# Nanobody design against a Pseudomonas DUF2384 domain-containing protein

The target is a DUF2384 domain-containing protein from Pseudomonas.

Target sequence: MDAVDLPRMSVPALMEYLRAADGVSVSLERYLQVFAMHPETLAARAGVTCRELSHTPESAPVQAFIRDALRVVLMLAESGSSLDRVIFCFRNEPLPAFDYRTAEELVSAGKTDHVLQFIESWLAGAQG

Starting nanobody, numbered sequentially along the chain: QVQLQESGGGVVGPGGSLRLACAFSGRTSFIAEMAWFRQTPGEERDFVAAIRIYNGRTSYGDFVEGRFTITRDNAKNTVNLQMNFLKPEDTADYYCAAKDYVDFGDDFDYWGQGTQVTVSS

In silico complex, binder last:
């Protein structure tokens, strides 16, 4: 698998890289690579078994989690931070306002709109 | 949640010009592409024009034949459709649409309410 240069990659380039061969879904393999994520972790986040994940990566629960994760990442990238830093924060930064859960955990729990609202407020303050 | 609002429709004679505008607001960071469609009652929507937000690349329906131009104004969060040399068959409701960046399908995710264009003698 070729290495992806996240620190220098644009949002449009990332999204094109993530497009699956069917042209309509997000590629599981490329998502796992970009997010440095084990398949079993993604299966847990999407609420499916590892077998379901491997056989039907285009299924609604898998794609819904991935698309929401990408929405949060895209909004975080409006800060001007590079994609590698944004993805690292998405996966690892504990959020005190949300009982120290990460944005990834909140997306998994169906709280994507809450996370997006939090980021919108943070960006509005940062932009001045 | 993206909100789209069209304006600029109206009545014009054959050969005339109109400029439609689509104001967009809300979570606009998710928008990869904006487009105009048109529809007459009882018919399917026809693709008019589209513009990709990041690189400005445009595309047009075949019936446009160089008469319409889609542009984007980042400062005003608007997408405009300049329509020249209008013909009676251009009479329709014109809809602005937006496509979410993470939905790779052909369908557009957000739609405006529409603005009527009438070309009459």

All structures and binding changes described here are computed predictions, and no measurement has confirmed them.

## CDR3 at the target's V24 loop, with CDR1 and CDR2 positions

Round 1 makes F104→S and G105→V in the binder's CDR3, and computed binding drops sharply. In the starting design, F104 lies against the target's helical M15 and L18 and its loop residues R19, V24, S25 and V26, while G105 only grazes target V24. The variant cannot be placed reliably. Losing a large nonpolar side chain could explain this, as could crowding at 105.

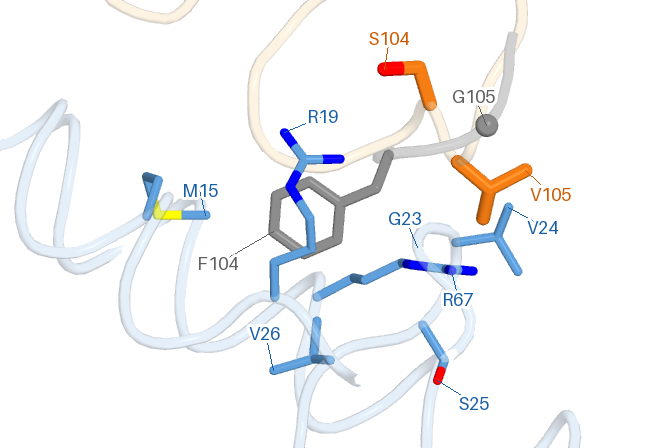
F104→S and G105→V are overlaid on the earlier pose near target M15, R19 and V24 to V26, with old side chains gray, new ones orange and target residues blue. Only one of the repeated predictions is pictured each time, with dashes for its possible hydrogen bonds; the text goes by what most predictions agree on, which may be fewer bonds.

Round 2 pairs Y54→W in CDR2 with F104→T, and the predicted effect is strongly negative. Binder Y54 normally rests on target P12, but the variant has no dependable pose. Tryptophan may be too bulky there, or threonine too small and polar to replace the ring at 104; the two effects cannot be separated.

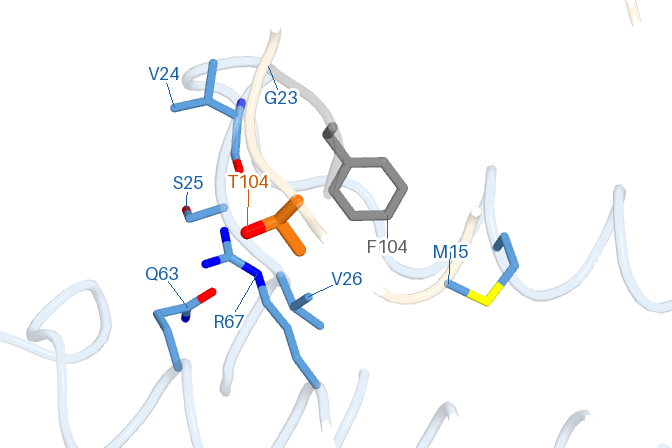
F104→T is overlaid on the earlier pose beside target M15, V24, S25 and V26.

Round 3 tries G105→S alone, and predicted binding is reduced. The binder's glycine makes only a glancing contact with target V24, and the serine variant's placement is uncertain. Glycine may matter because it leaves room or permits a backbone turn that other residues resist.

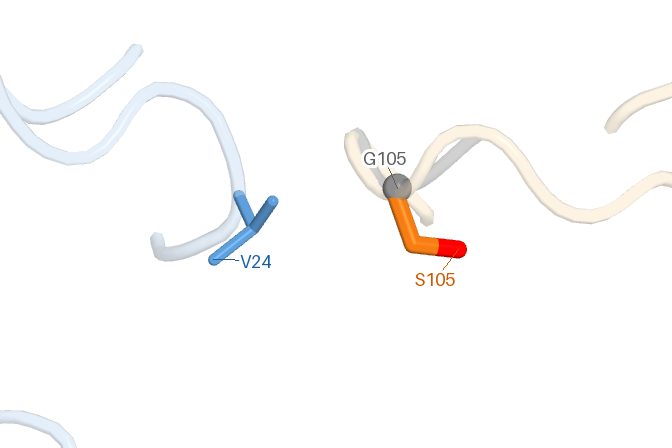
G105→S is shown beside target V24.

With S29→G in CDR1, round 4 sends computed binding far down. Binder S29 sits against target E78 and hydrogen-bonds to it. Glycine has no side chain for either role and may also loosen the loop, though no trustworthy pose emerges to show which matters.

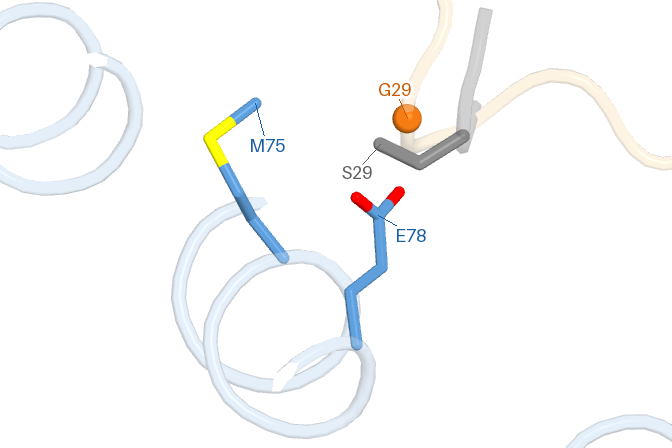
S29→G is shown near target M75 and E78.

Round 5 combines Y54→F and D100→A, and predicted binding is greatly reduced. The binder loses a hydroxyl from the ring beside target P12, along with the CDR3 carboxylate that forms a salt bridge to target R71. The lost charge is the likelier cause on chemical grounds, but the changes come together and the variant's pose is unresolved.

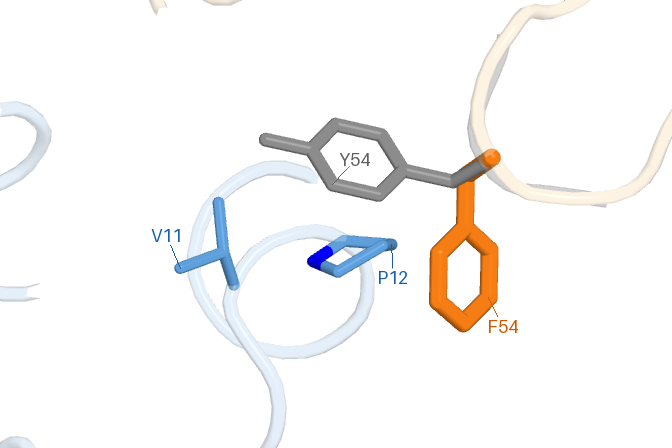
Y54→F is overlaid on the earlier pose next to target V11 and P12.

In round 6, G105→D has a negative predicted effect. Aspartate puts a charge where the binder's glycine brushes the nonpolar target V24, and again the complex cannot be modelled with confidence. Since neutral serine also lowers computed binding, the trouble is probably having a side chain here at all. The starting design is still the running best.

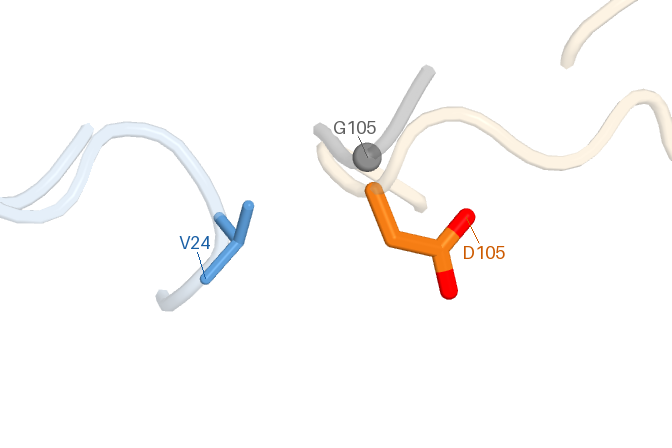
G105→D is shown next to target V24.

## CDR1 along the target's R71 to E78 helix, and nearby binder residues

Round 7 makes S29→A, and computed binding goes up. Alanine stays against target E78 but gives up the hydrogen bond, so that bond appears dispensable. Taken with the glycine result, this suggests that binder position 29 needs a small side chain to make contact or steady the loop. A29 enters the running best.

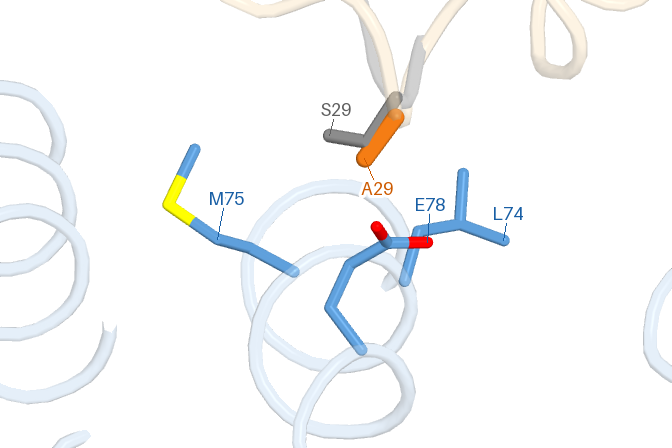
S29→A is shown with target L74, M75 and E78.

Round 8 tests F30→V, and the predicted effect is large and negative. Binder F30 reaches target R71, M75 and L116, whereas valine reaches only R71. Nearby, binder R27 also stops packing against target E120. The short, branched side chain seems unable to extend to the nonpolar surface around target M75.

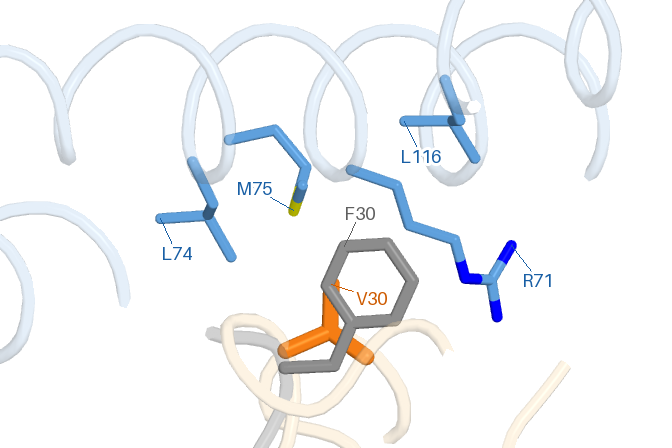
F30→V is shown among target R71, L74, M75 and L116.

In round 9, F30→L comes with R52→K in CDR2, and predicted binding is improved. Binder L30 keeps target R71 and M75 and trades L116 for L74; leucine is longer than valine and plausibly suits this face of the helix. Neither residue at binder position 52 touches the target steadily, but an indirect contribution cannot be excluded. Both changes are carried forward.

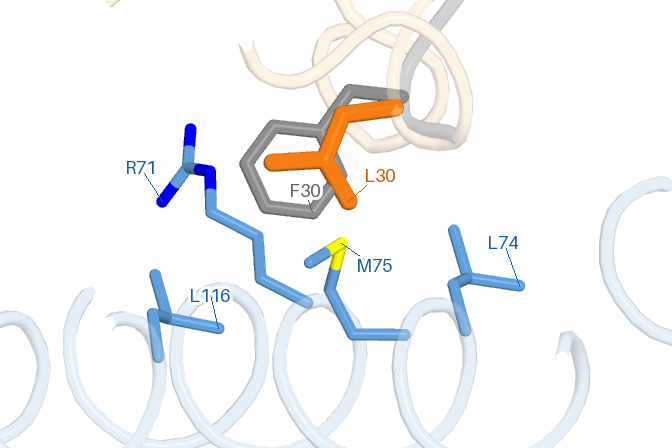
F30→L is shown among target R71, L74, M75 and L116.

Round 10 brings A32→S in CDR1 and I53→L in CDR2, and computed binding rises. Neither position has a lasting contact with the target before or after, and binder Y101 loses its contact with target P12. The contacts do not explain the gain. Both changes join the running best.

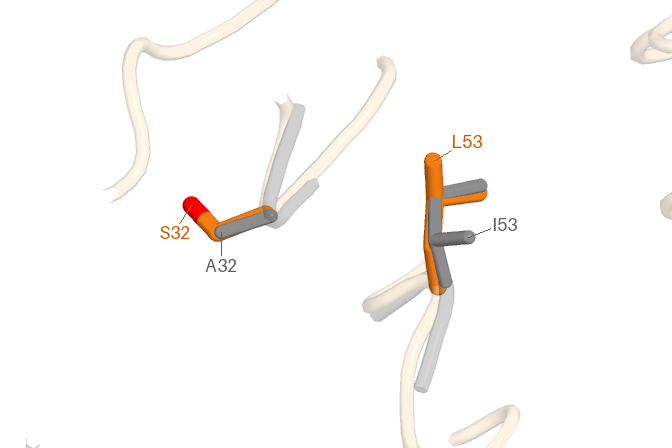
A32→S and I53→L are shown, with no target residue close enough to be drawn.

## CDR3 around the target's R67 and R71

Round 11 makes V102→L, and computed binding falls steeply. Binder V102 nestles among target M15, R67, L70 and R71. Leucine keeps all but M15 and makes a backbone hydrogen bond to R67. The penalty is larger than this small difference would suggest, so the site may need valine's compact shape.

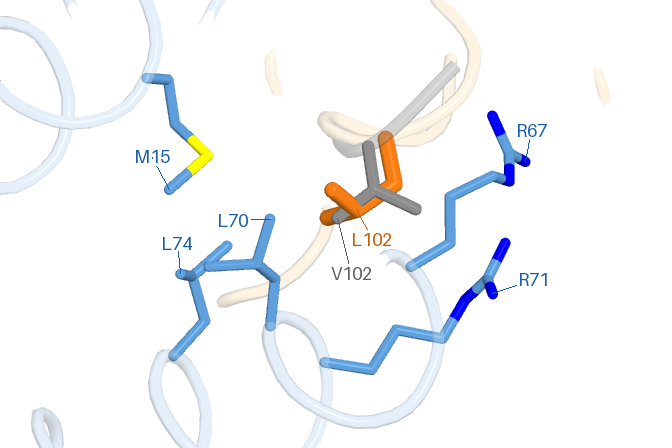
V102→L is shown among target M15, R67, L70, R71 and L74.

For D100→E in round 12, the predicted effect is positive. The binder keeps its salt bridge to target R71, and its Y101 regains contact with target P12. Glutamate's extra methylene may let the charges meet while the loop settles more comfortably. E100 becomes part of the running best.

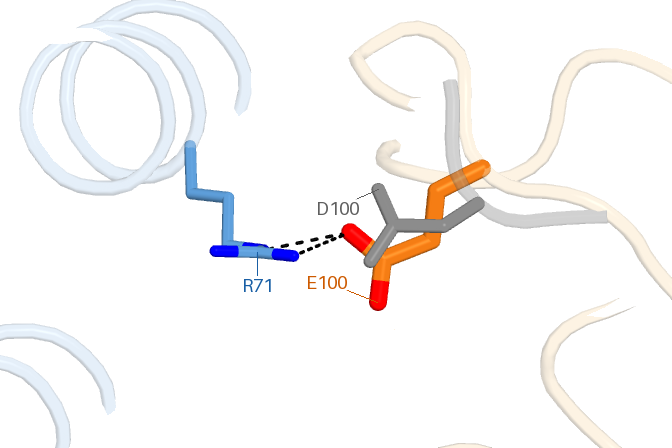
D100→E is shown facing target R71.

## The flanks of the interface, at the target's E120, V24 and P12

Round 13 tries R27→Y in CDR1, and predicted binding is essentially unchanged. Binder R27 lies along target M75, L116 and E120 and forms salt bridges with D113 and E120. Tyrosine gives up the bridges but keeps the packing, extends it to target Q117 and hydrogen-bonds to that residue's backbone. The new contacts apparently offset the lost ones. The running best keeps arginine.

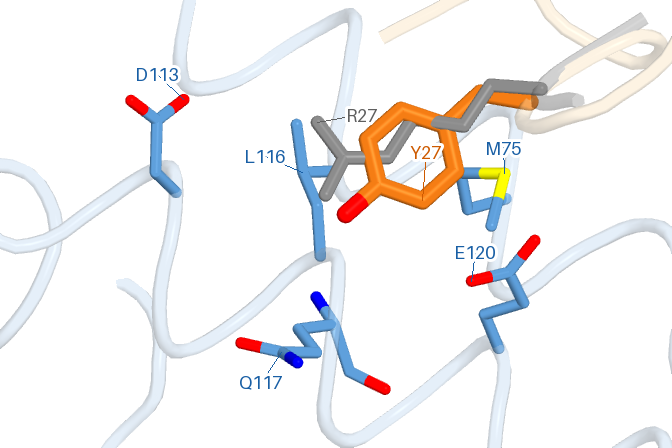
R27→Y is shown with target M75, D113, L116, Q117 and E120.

F104→L, in round 14, leaves computed binding about level. Leucine retains target R19, V24 and V26 and adds a backbone hydrogen bond to R19, but loses M15, L18 and S25. Binder V102 also loses its contact with target M15 and its backbone bond to R67. A sizeable nonpolar side chain may be enough at 104, which would fit the earlier paired results with serine and threonine. F104 stays.

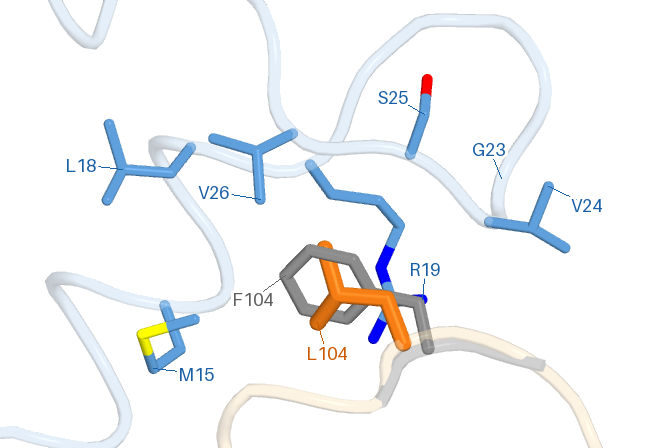
F104→L is shown with target M15, L18, R19 and G23 to V26.

Round 15 makes Y54→L, and computed binding goes down. Both binder residues touch target P12, so the contacts alone do not account for the loss. Aromatic rings often stack well on proline, and leucine may be a poorer partner. The tryptophan and phenylalanine variants cannot confirm this, since each carries a second change.

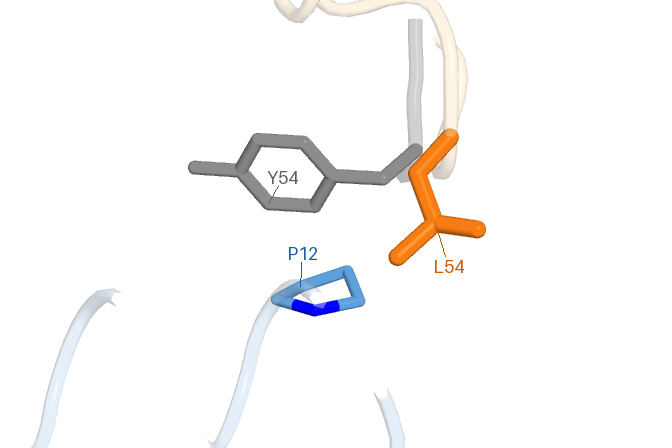
Y54→L is shown against target P12.

With Y101→L in round 16, predicted binding is reduced. Binder Y101 covers a nonpolar patch made of target V11, P12, M15 and L74. Leucine holds the others but misses P12, suggesting that the broad ring fills this patch better.

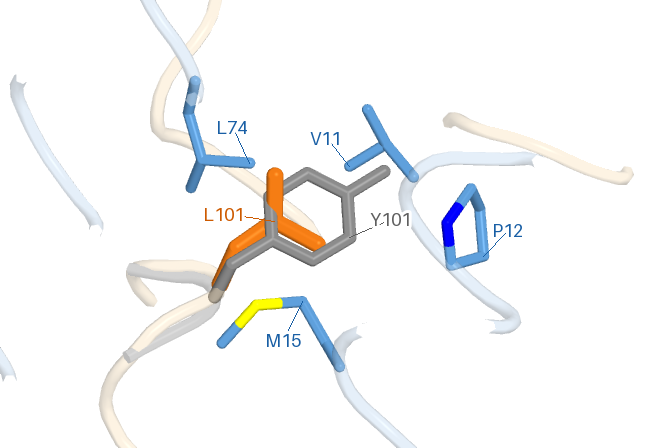
Y101→L is shown with target V11, P12, M15 and L74.

Round 17 combines R27→L and Y101→R, and the predicted effect is negative. Binder L27 still lies against target M75, L116 and E120, but it has neither arginine's salt bridges nor tyrosine's hydrogen bond. Binder R101 keeps target V11 and L74, loses P12 and M15, and brings a charge to a nonpolar patch. Binder Q1 gains a hydrogen bond to target D113. Either change could cause the decline.

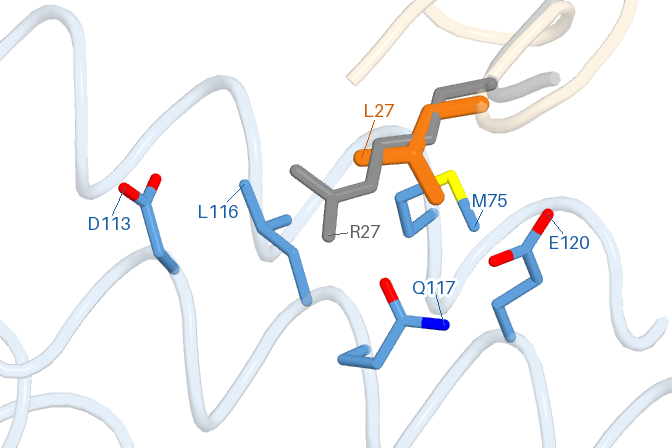
R27→L is shown with target M75, D113, L116, Q117 and E120.

## The overall best design

The overall best is the round 12 design, which carries S29→A, F30→L, A32→S, R52→K, I53→L and D100→E. Its predicted binding is far better than that of the starting design, and its interface is modelled with confidence.

Final sequence: QVQLQESGGGVVGPGGSLRLACAFSGRTALISEMAWFRQTPGEERDFVAAIKLYNGRTSYGDFVEGRFTITRDNAKNTVNLQMNFLKPEDTADYYCAAKEYVDFGDDFDYWGQGTQVTVSS

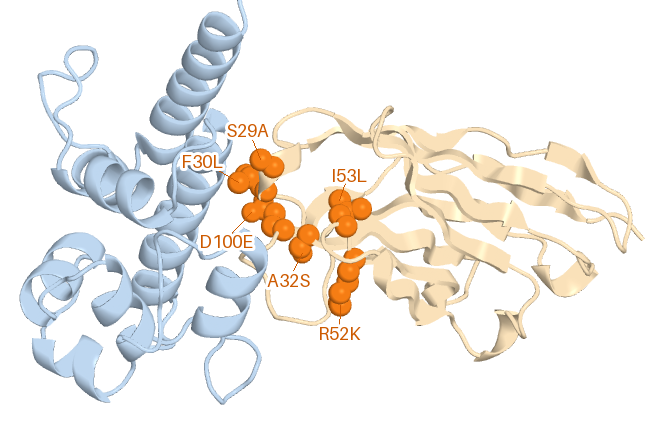
The whole final complex is shown with the target pale blue, the binder pale orange and the side chains that differ from the start as orange spheres.

## What this target wants from a binder

In CDR3, the predictions favor an acid at 100 facing target R71, with glutamate ahead of aspartate. They favor tyrosine at 101 over target V11, P12, M15 and L74, and a compact valine at 102 among target M15, R67 and R71. Position 104 suits a large nonpolar side chain against the target's V24 loop, with phenylalanine and leucine about equal, and 105 is best left as glycine.

In CDR1, the predictions favor alanine at 29 beside target E78 and a nonpolar residue at 30 long enough to reach target M75. At 27, arginine and tyrosine do similarly well, each combining packing with polar contacts on the target's D113 to E120 helix. In CDR2, tyrosine at 54 is preferred over leucine against target P12. The favored design also has S32, K52 and L53, which make no steady target contact and whose individual contributions are unknown.

The predictions argue against glycine at 29, valine at 30, leucine at 54, 101 or 102, and serine or aspartate at 105. Small polar residues at 104, loss of the acid at 100, and leucine at 27 or arginine at 101 also look unfavorable, though each appears only alongside another change.